Q: The target is the ATP synthase delta (OSCP) subunit from Oscillospiraceae, possibly just one domain of it.

Target sequence: MDKPVLIIAAPYDDATVKAIRDGFSKQLGRELDFEIVEDNKIIGGFIAIIDGKVYDASFSSRLYEISRQLTE

Starting binder: SSIQYEFLKKGPAEYLAFVSFVLRLLQGESEEDIIKVIKEEYKRYKKDPRKAIKEKIEELKKFLKKKPVKLIKEELKILEEYLNQ

Predicted complex (target, then binder):
């Protein structure tokens, strides 16, 4: 299993990383230790890659796609 | 940032859905459960965006009292700026 990756724009604080880690640890029932990848093309939010699954919580075109799907 | 503010101006319901998605992930909800909730919330966001923004601001403030997280502070600032113009 590849190490979990957190993709986030700088500057970010330790409290943000901890809160994201805690949220996924609760959801998935395991402790997580992210490798941080800074990507300043991310505008708000973050992207997490855990066990090959992408949790895209950013303003990427993927989030726009999710919003479009919400309206049918 | 100013880009998030422009997105909020263009699509307040969509921005609120984004804010809710992020917040619920931080609270440990699964993506599947979040999407189900946001589908219902999105209807309310579209109907009365300014009321929904006021309610979201209060929700973010509650979260920040427990977890003073920069990521969420930035979203709160953007929502407050929108209401106070």
């Amino acid at each position: 299993m590849d190490k979990p990756v957190l993709i986030i724009a700088a500057p970010y604080d330790d409290a943000t990383v901890k809160a994201i880690r805690d949220g996924f640890s609760k959801q998935l029932g395991r402790e997580l230790d992210f490798e941080i990848v800074e990507d300043n093309k991310i505008i708000g939010g973050f992207i997490a890659i855990i066990d090959g699954k992408v949790y895209d919580a950013s303003f990427s075109s993927r989030l726009y796609e999710i919003s479009r799907q919400l309206t049918e | 940032s100013s880009i998030q503010y422009e997105f909020l101006k263009k699509g307040p319901a969509e921005y609120l859905a984004f804010v809710s998605f992020v917040l619920r992930l931080l609270q440990g909800e699964s993506e599947e459960d979040i999407i189900k909730v946001i589908k219902e919330e999105y209807k309310r966001y579209k109907k009365d965006p300014r009321k929904a923004i006021k309610e979201k601001i209060e929700e973010l403030k509650k979260f920040l009292k427990k977890k003073p997280v920069k990521l969420i502070k930035e979203e709160l600032k953007i929502l407050e700026e929108y209401l106070n113009q």

A: Every structure and every effect on binding described here is computed rather than measured.

Q: What happens with glycine in place of Val22 and phenylalanine in place of Ser30 in the binder?

A: Val22 grazes the target's Gly45, Phe46 and Ala57, and Ser30, in a loop, rests on target Gln27. Computed binding goes down, so the starting design remains the incumbent, the best so far. Phe30 adds contact with target Phe24, while Gly22 only brushes Ala57. Glycine may loosen the binder's second helix, though the swaps cannot be judged separately.

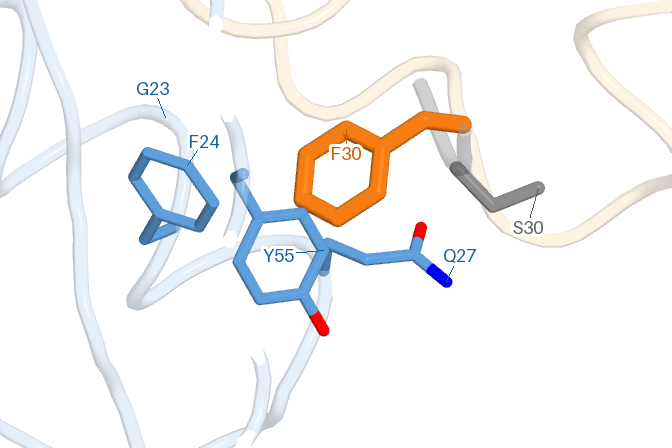
Phenylalanine (orange) in place of Ser30 (gray), with target Gly23, Phe24, Gln27 and Tyr55 in blue. Each close-up shows one of several predicted models, with close polar atoms joined by dashes; the text follows the consensus of the predictions, so the two can differ.

Q: How about aspartate in place of Gly28, threonine in place of Glu29 and alanine in place of Leu71?

A: Loop residue Gly28 skims target Gly23, Lys26 and Gln27, and Glu29 makes a backbone hydrogen bond to that glutamine. Leu71, in the fifth helix, makes one to target Thr16 and sits against Thr16, Gly45 and Phe46. This mutant comes out far behind in the prediction. No reliable bound arrangement emerges, perhaps because alanine leaves leucine's hydrophobic space unfilled.

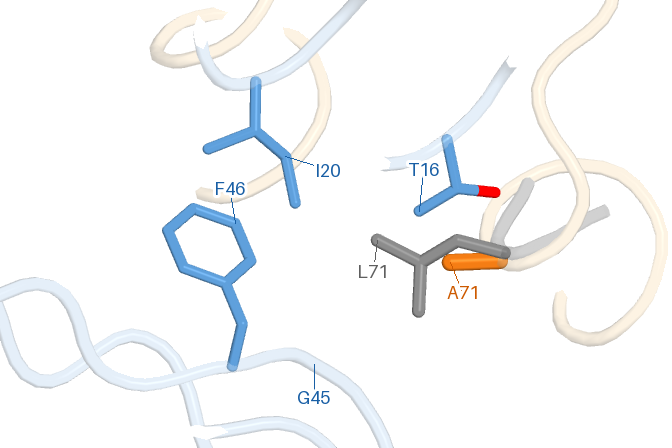
Alanine in place of Leu71, overlaid on the incumbent's pose near target Thr16, Ile20, Gly45 and Phe46.

Q: And tyrosine in place of Gln4, arginine in place of Lys10 and proline in place of Val69?

A: In the first helix, Gln4 meets target Gly44 and Lys10 just reaches target Tyr64; loop residue Val69 lies on target Thr16. The combination is predicted to be very damaging. The binder cannot be placed with confidence. Proline could distort the loop, but that is conjecture.

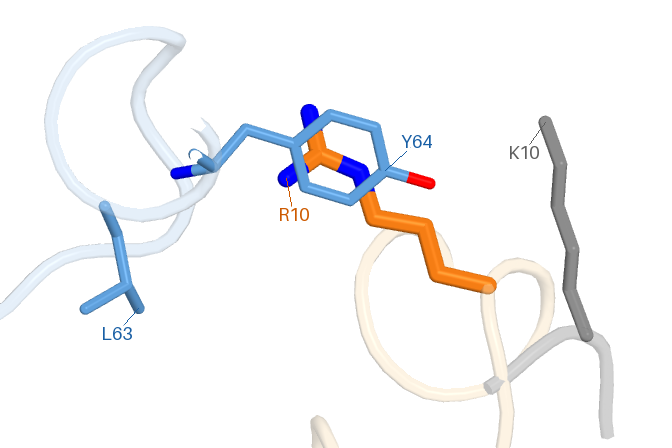
Arginine in place of Lys10, overlaid on the incumbent's pose near target Leu63 and Tyr64.

Q: What of methionine in place of Leu25, threonine in place of Glu29 and histidine in place of Val69?

A: Leu25, in the second helix, nestles against target Phe24 and Phe46, while the other two meet target Gln27 and Thr16, respectively. Computed binding goes down sharply. The modelled complex is too uncertain to show which swap is responsible.

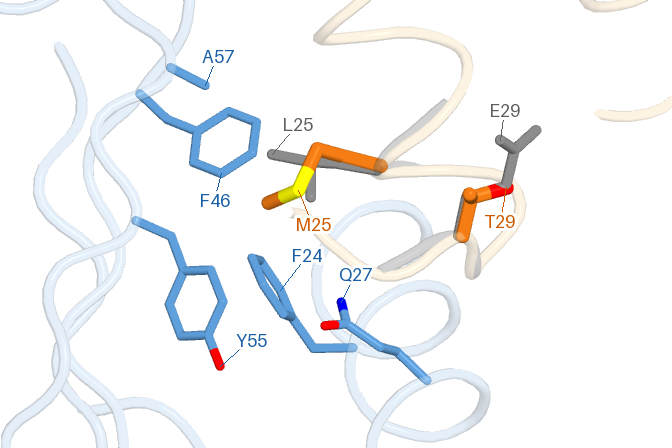
Methionine in place of Leu25 and threonine in place of Glu29, overlaid on the incumbent's pose near target Phe24, Gln27 and Phe46.

Q: Suppose the binder has threonine in place of Val22 and serine in place of Val69?

A: The first valine lightly touches target Gly45, Phe46 and Ala57, and the second leans on target Thr16. The pair is expected to hurt badly. No dependable structure results. Both swaps put hydroxyls at formerly nonpolar contacts, which may be costly without hydrogen-bond partners.

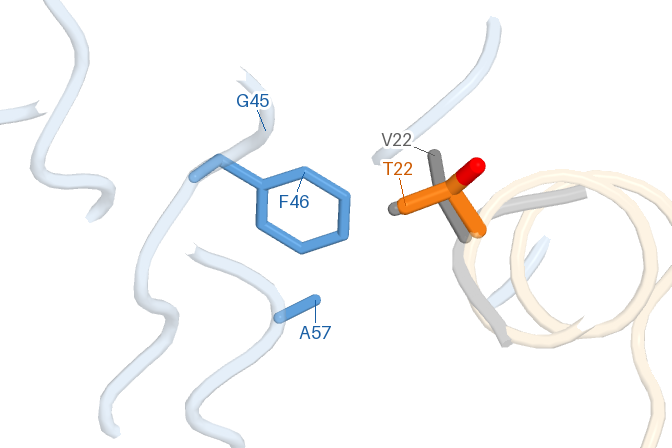
Threonine in place of Val22, overlaid on the incumbent's pose near target Gly45, Phe46 and Ala57.

Q: What about tyrosine in place of Ile3, phenylalanine in place of Leu25 and histidine in place of Lys70?

A: Ile3 touches target Ile43, Leu25 meets target Phe24 and Phe46, and Lys70 makes backbone hydrogen bonds to target Asp13 and Thr16. These swaps are predicted to be very harmful. The binder's position becomes uncertain; possibly the rigid rings fit poorly where non-aromatic chains sit.

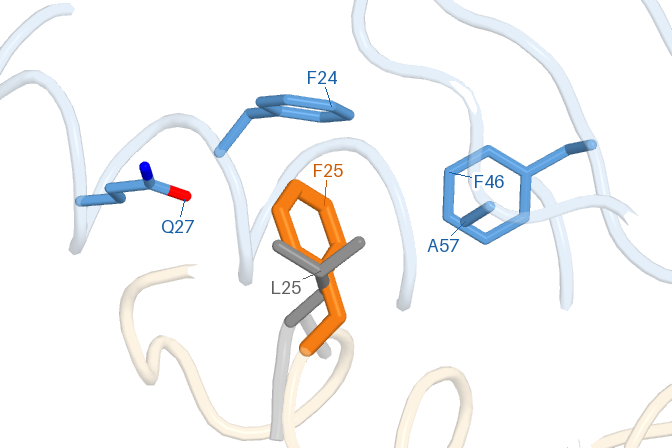
Phenylalanine in place of Leu25, with target Phe24, Gln27, Phe46 and Ala57.

Q: And asparagine in place of Leu26, phenylalanine in place of Lys70 and valine in place of Leu71?

A: Leu26 lies against target Ala19, Ile20 and Phe46. Lys70 and Leu71 both hydrogen-bond to target Thr16, and Leu71 also reaches Phe46. The mutant falls far behind in the prediction, with no convincing placement. Making one leucine polar and shortening the other plausibly weakens the hydrophobic cover around target Phe46.

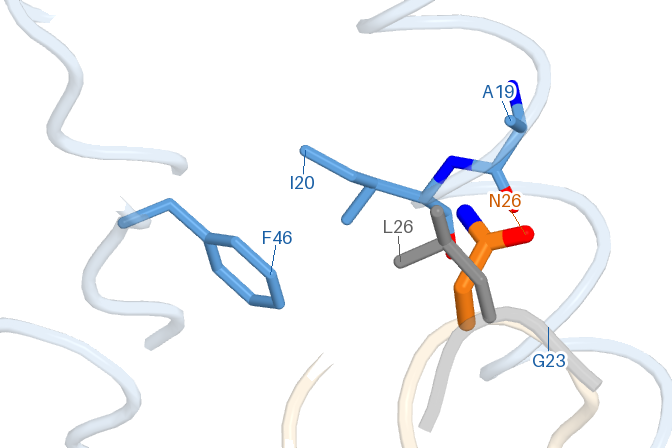
Asparagine in place of Leu26, overlaid on the incumbent's pose near target Ala19, Ile20 and Phe46.

Q: How does the binder fare with phenylalanine in place of Leu26, aspartate in place of Glu31 and leucine in place of Val69?

A: Leu26 and Val69 line the target helix bearing Thr16, Ala19 and Ile20, and Glu31, in the third helix, forms a salt bridge with target Lys53. Computed binding goes down steeply. Without a trustworthy structure, crowding by the larger side chains and aspartate's shorter reach are only possibilities.

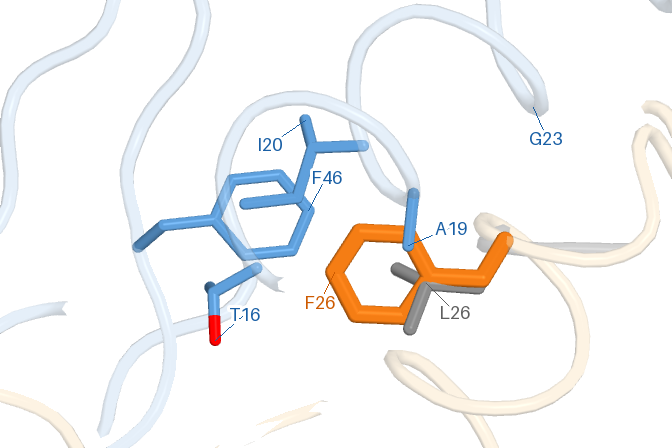
Phenylalanine in place of Leu26, overlaid on the incumbent's pose near target Thr16, Ala19, Ile20 and Phe46.

Q: What follows from tyrosine in place of Phe7, arginine in place of Leu25 and alanine in place of Pro68?

A: Phe7 contacts target Phe59 and Tyr64, Leu25 sits on target Phe24 and Phe46, and Pro68 grazes target Asp13 and Ala15. The set is predicted to be severely damaging. No clear binding mode appears. Burying arginine's charge in a hydrophobic patch is one plausible cause.

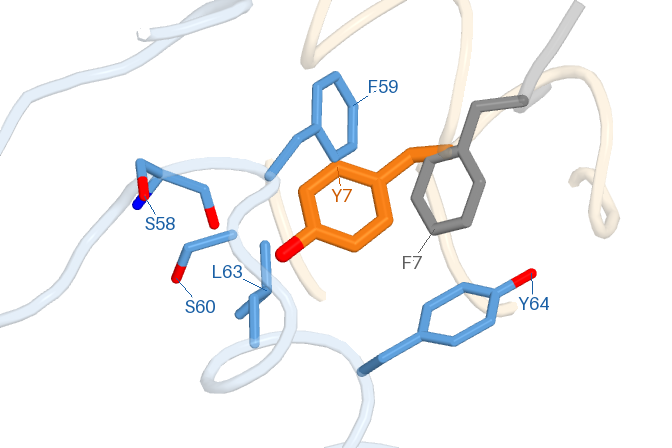
Tyrosine in place of Phe7, overlaid on the incumbent's pose near target Phe59, Leu63 and Tyr64.

Q: How about leucine in place of Glu14, methionine in place of Glu29 and alanine in place of Val69?

A: Glu14, in the second helix, touches target Ser67, Glu29 hydrogen-bonds to target Gln27, and Val69 meets target Thr16. Computed binding goes up greatly, and this mutant becomes the incumbent with all three swaps.

Leu14 contacts target Leu63 and Ile66 as well as Ser67, while Met29 and Ala69 preserve their predecessors' contacts. Elsewhere, binder Gln4, Phe7 and Ala17 gain target Ile43, Leu63 and Ile66, respectively, and binder Phe18 loses Gly44, Gly45 and Ser58. Trading a charge for leucine beside a hydrophobic helix face is a likely explanation, although no swap is isolated.

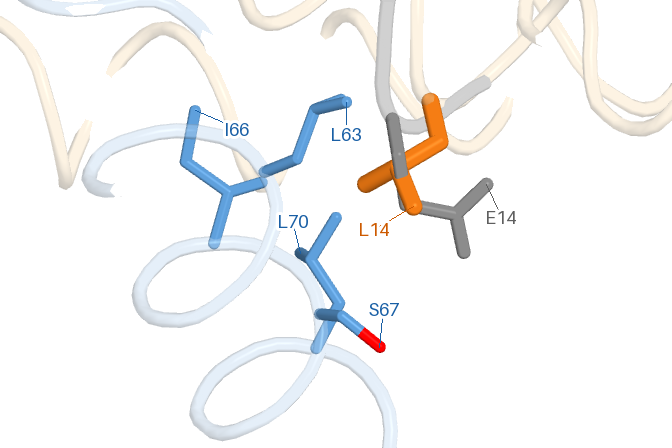
Leucine in place of Glu14, with target Leu63, Ile66, Ser67 and Leu70.

Q: What about leucine in place of Ala17, arginine in place of Lys67 and phenylalanine in place of Leu71?

A: Ala17 touches target Ile66. Loop residue Lys67 lies on target Ala19 and forms a salt bridge with Asp22, and Leu71 fits against target Thr16, Gly45 and Phe46. The swaps are expected to hurt greatly. The complex is left unresolved, and extra bulk at binder position 17 or 71 may be the obstacle.

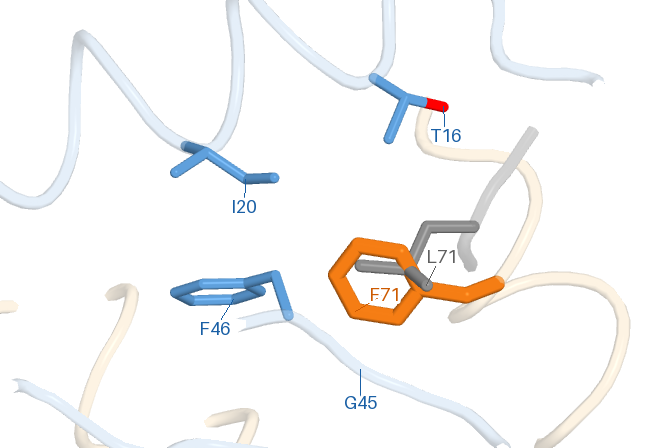
Phenylalanine in place of Leu71, with target Thr16, Ile20, Gly45 and Phe46.

Q: And tyrosine in place of Leu14, leucine in place of Phe21 and asparagine in place of Ile35?

A: Leu14 covers target Leu63, Ile66 and Ser67, Phe21 meets target Ala57 and Arg62, and Ile35 touches target Gln69. In the prediction, this mutant comes out far behind. Tyr14 loses Ile66, Leu21 trades Arg62 for Ile66, and Asn35 has no lasting contact. Poorer packing along that target helix probably contributes.

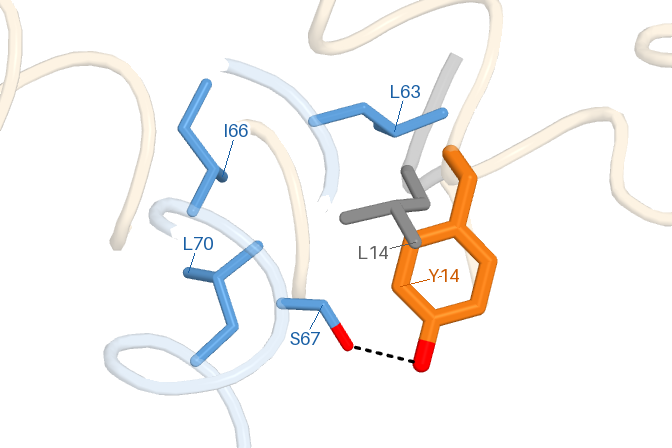
Tyrosine in place of Leu14, with target Leu63, Ile66, Ser67 and Leu70.

Q: What happens with lysine in place of Tyr15, alanine in place of Lys67 and isoleucine in place of Leu71?

A: Tyr15 rests on target Phe59, Lys67 engages target Ala19 and Asp22, and Leu71 meets target Thr16, Gly45 and Phe46. Together they are predicted to be very harmful swaps. With no credible complex to inspect, the missing aromatic ring and isoleucine's different branching remain suspects only.

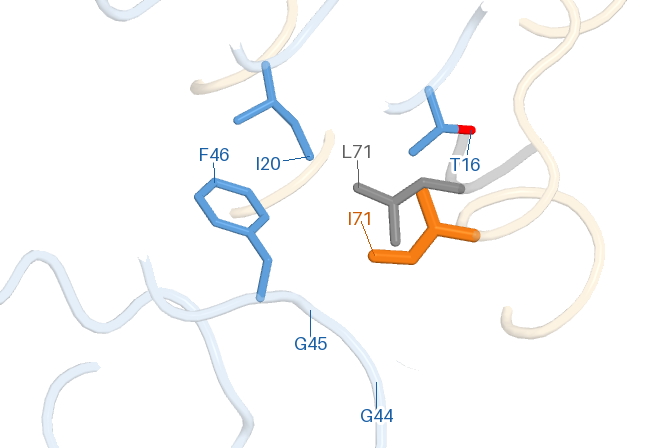
Isoleucine in place of Leu71, with target Thr16, Ile20, Gly45 and Phe46.

Q: Suppose it has asparagine in place of Leu14 and tyrosine in place of Glu31?

A: Leu14 lies across target Leu63, Ile66 and Ser67, and in this incumbent Glu31 pairs with target Arg62. Computed binding goes far down. The binder finds no definite placement. Asparagine presumably suits the hydrophobic patch poorly, and tyrosine lacks the charge for a salt bridge.

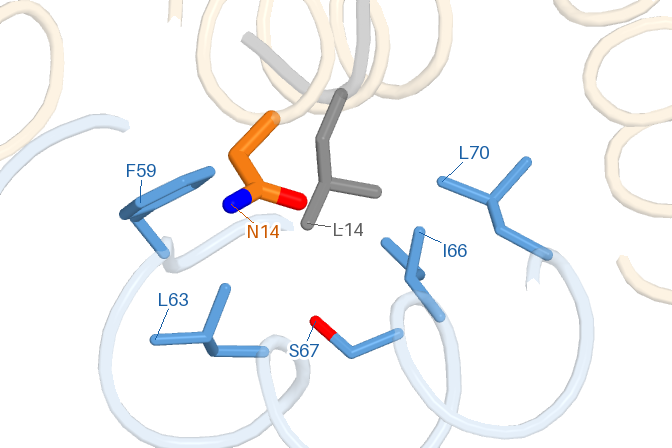
Asparagine in place of Leu14, with target Phe59, Leu63, Ile66 and Ser67.

Q: What of histidine in place of Lys67 and aspartate in place of Glu74?

A: Lys67 touches target Ala19 and pairs with Asp22, while Glu74, in the fifth helix, has no stable target contact. The pair is predicted to be advantageous, and both swaps pass into the new incumbent. His67 only brushes Ala19, and Asp74 also lacks a steady partner. Binder Phe18 regains target Ser58, while Ala17 eases off target Ile66. These contacts do not readily explain the gain, but the salt bridge to Asp22 appears dispensable.

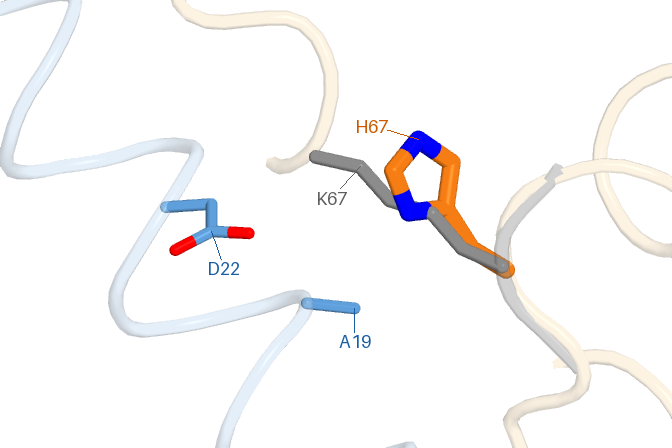
Histidine in place of Lys67, with target Ala19 and Asp22.

Q: And alanine in place of Leu25 with tyrosine in place of Lys70?

A: Leu25 presses on target Phe24 and Phe46. Lys70 touches target Pro11 and Asp13, with backbone hydrogen bonds to Asp13 and Thr16. This mutant comes out far behind in the prediction. Tyr70 keeps the lysine's contacts, but Ala25 loses both aromatic partners, and nearby binder residues let go of target Ala19 and Gln27. That points to the shortened leucine as the likelier cause.

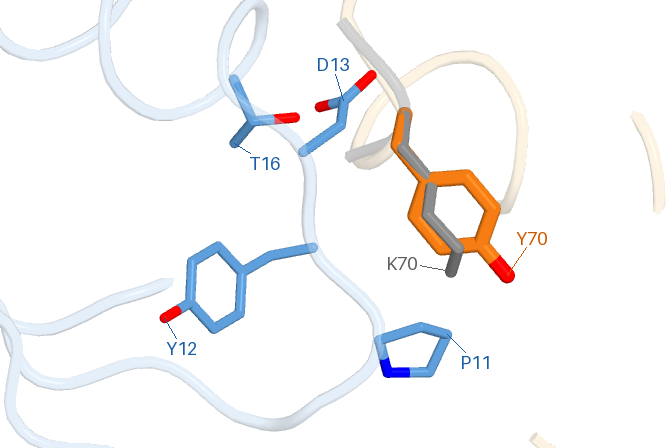
Tyrosine in place of Lys70, with target Pro11, Tyr12, Asp13 and Thr16.

Q: How about phenylalanine in place of Ser1, phenylalanine in place of Leu14 and valine in place of Tyr42?

A: Ser1 skims target Ile43, Leu14 covers target Leu63, Ile66 and Ser67, and Tyr42, in the third helix, meets target Leu70. Computed binding goes down. Neither Phe1 nor Val42 holds a contact, and Phe14 merely grazes Ile66, which binder Phe21 no longer packs against. Thinner coverage of that target helix may account for the decline.

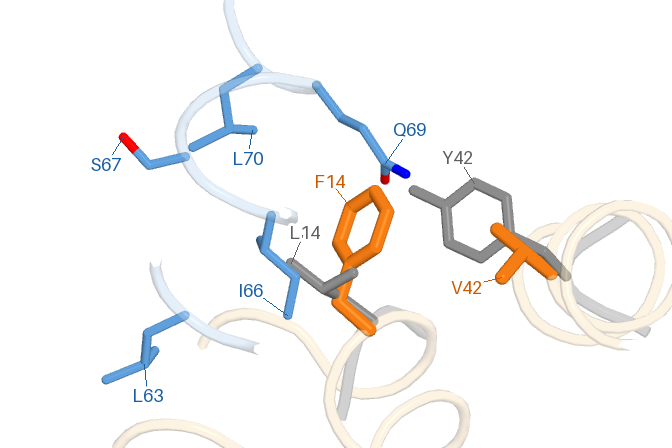
Phenylalanine in place of Leu14 and valine in place of Tyr42, with target Leu63, Ile66, Ser67 and Leu70.

Q: What about valine in place of Ala17, tyrosine in place of Arg24 and isoleucine in place of Ala69?

A: Ala17 just reaches target Ile66, Arg24 has no persistent target partner, and Ala69 sits on target Thr16. The combination is predicted to be highly damaging. Val17 reaches target Leu70, Ile69 adds target Ala15 and Ala19, and Tyr24 remains unengaged. However, binder Leu14 loses target Ile66, and binder Phe18 and Phe21 lose target Arg62. The added bulk may push the second helix away from more valuable contacts.

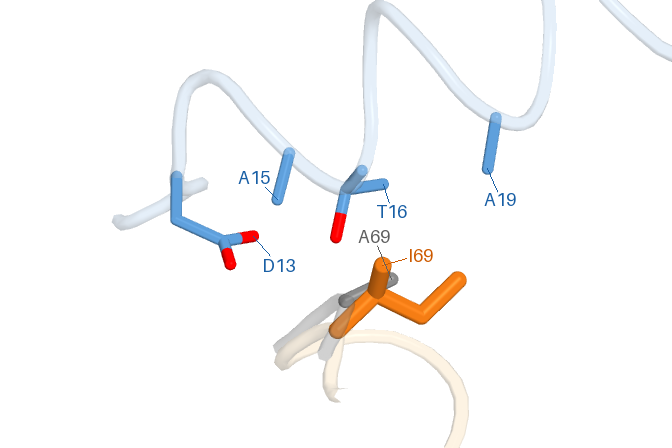
Isoleucine in place of Ala69, with target Asp13, Ala15, Thr16 and Ala19.

Q: Which design is best overall?

A: It is the incumbent with leucine in place of Glu14, methionine in place of Glu29, histidine in place of Lys67, alanine in place of Val69 and aspartate in place of Glu74. Its interface is confidently modelled, and it comes out far ahead of the start in the prediction.

Its sequence is: SSIQYEFLKKGPALYLAFVSFVLRLLQGMSEEDIIKVIKEEYKRYKKDPRKAIKEKIEELKKFLKKHPAKLIKDELKILEEYLNQ

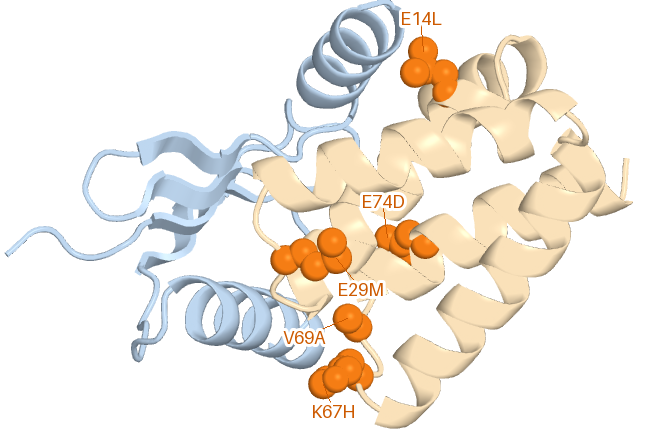
The whole final complex, with the target pale blue, the binder pale orange and side chains that differ from the start as orange spheres.

Q: What does this target want from a binder?

A: The predictions favor closely fitted hydrophobic side chains on two surfaces, though the swaps come in groups and individual preferences are inferred. On one surface, binder Leu25, Leu26 and Leu71 surround target Phe46, and every mutant altering one of them comes out far behind. Nearby, binder positions 70 and 71 supply backbone hydrogen bonds to target Thr16, and a small alanine suffices at 69.

On the other, the favored design sets Leu14 against target Leu63 and Ile66, with the binder's aromatic Phe7, Tyr15, Phe18 and Phe21 covering the target from Ala57 to Ile66. Binder Glu31 offers a negative charge to target Arg62, and binder Ile35 and Tyr42 extend the packing to target Gln69 and Leu70.

The predictions argue against polar or aromatic residues at binder position 14, against resizing or adding polarity to the three clustered leucines, and against extra bulk at 17 and 69, even where it brings new contacts.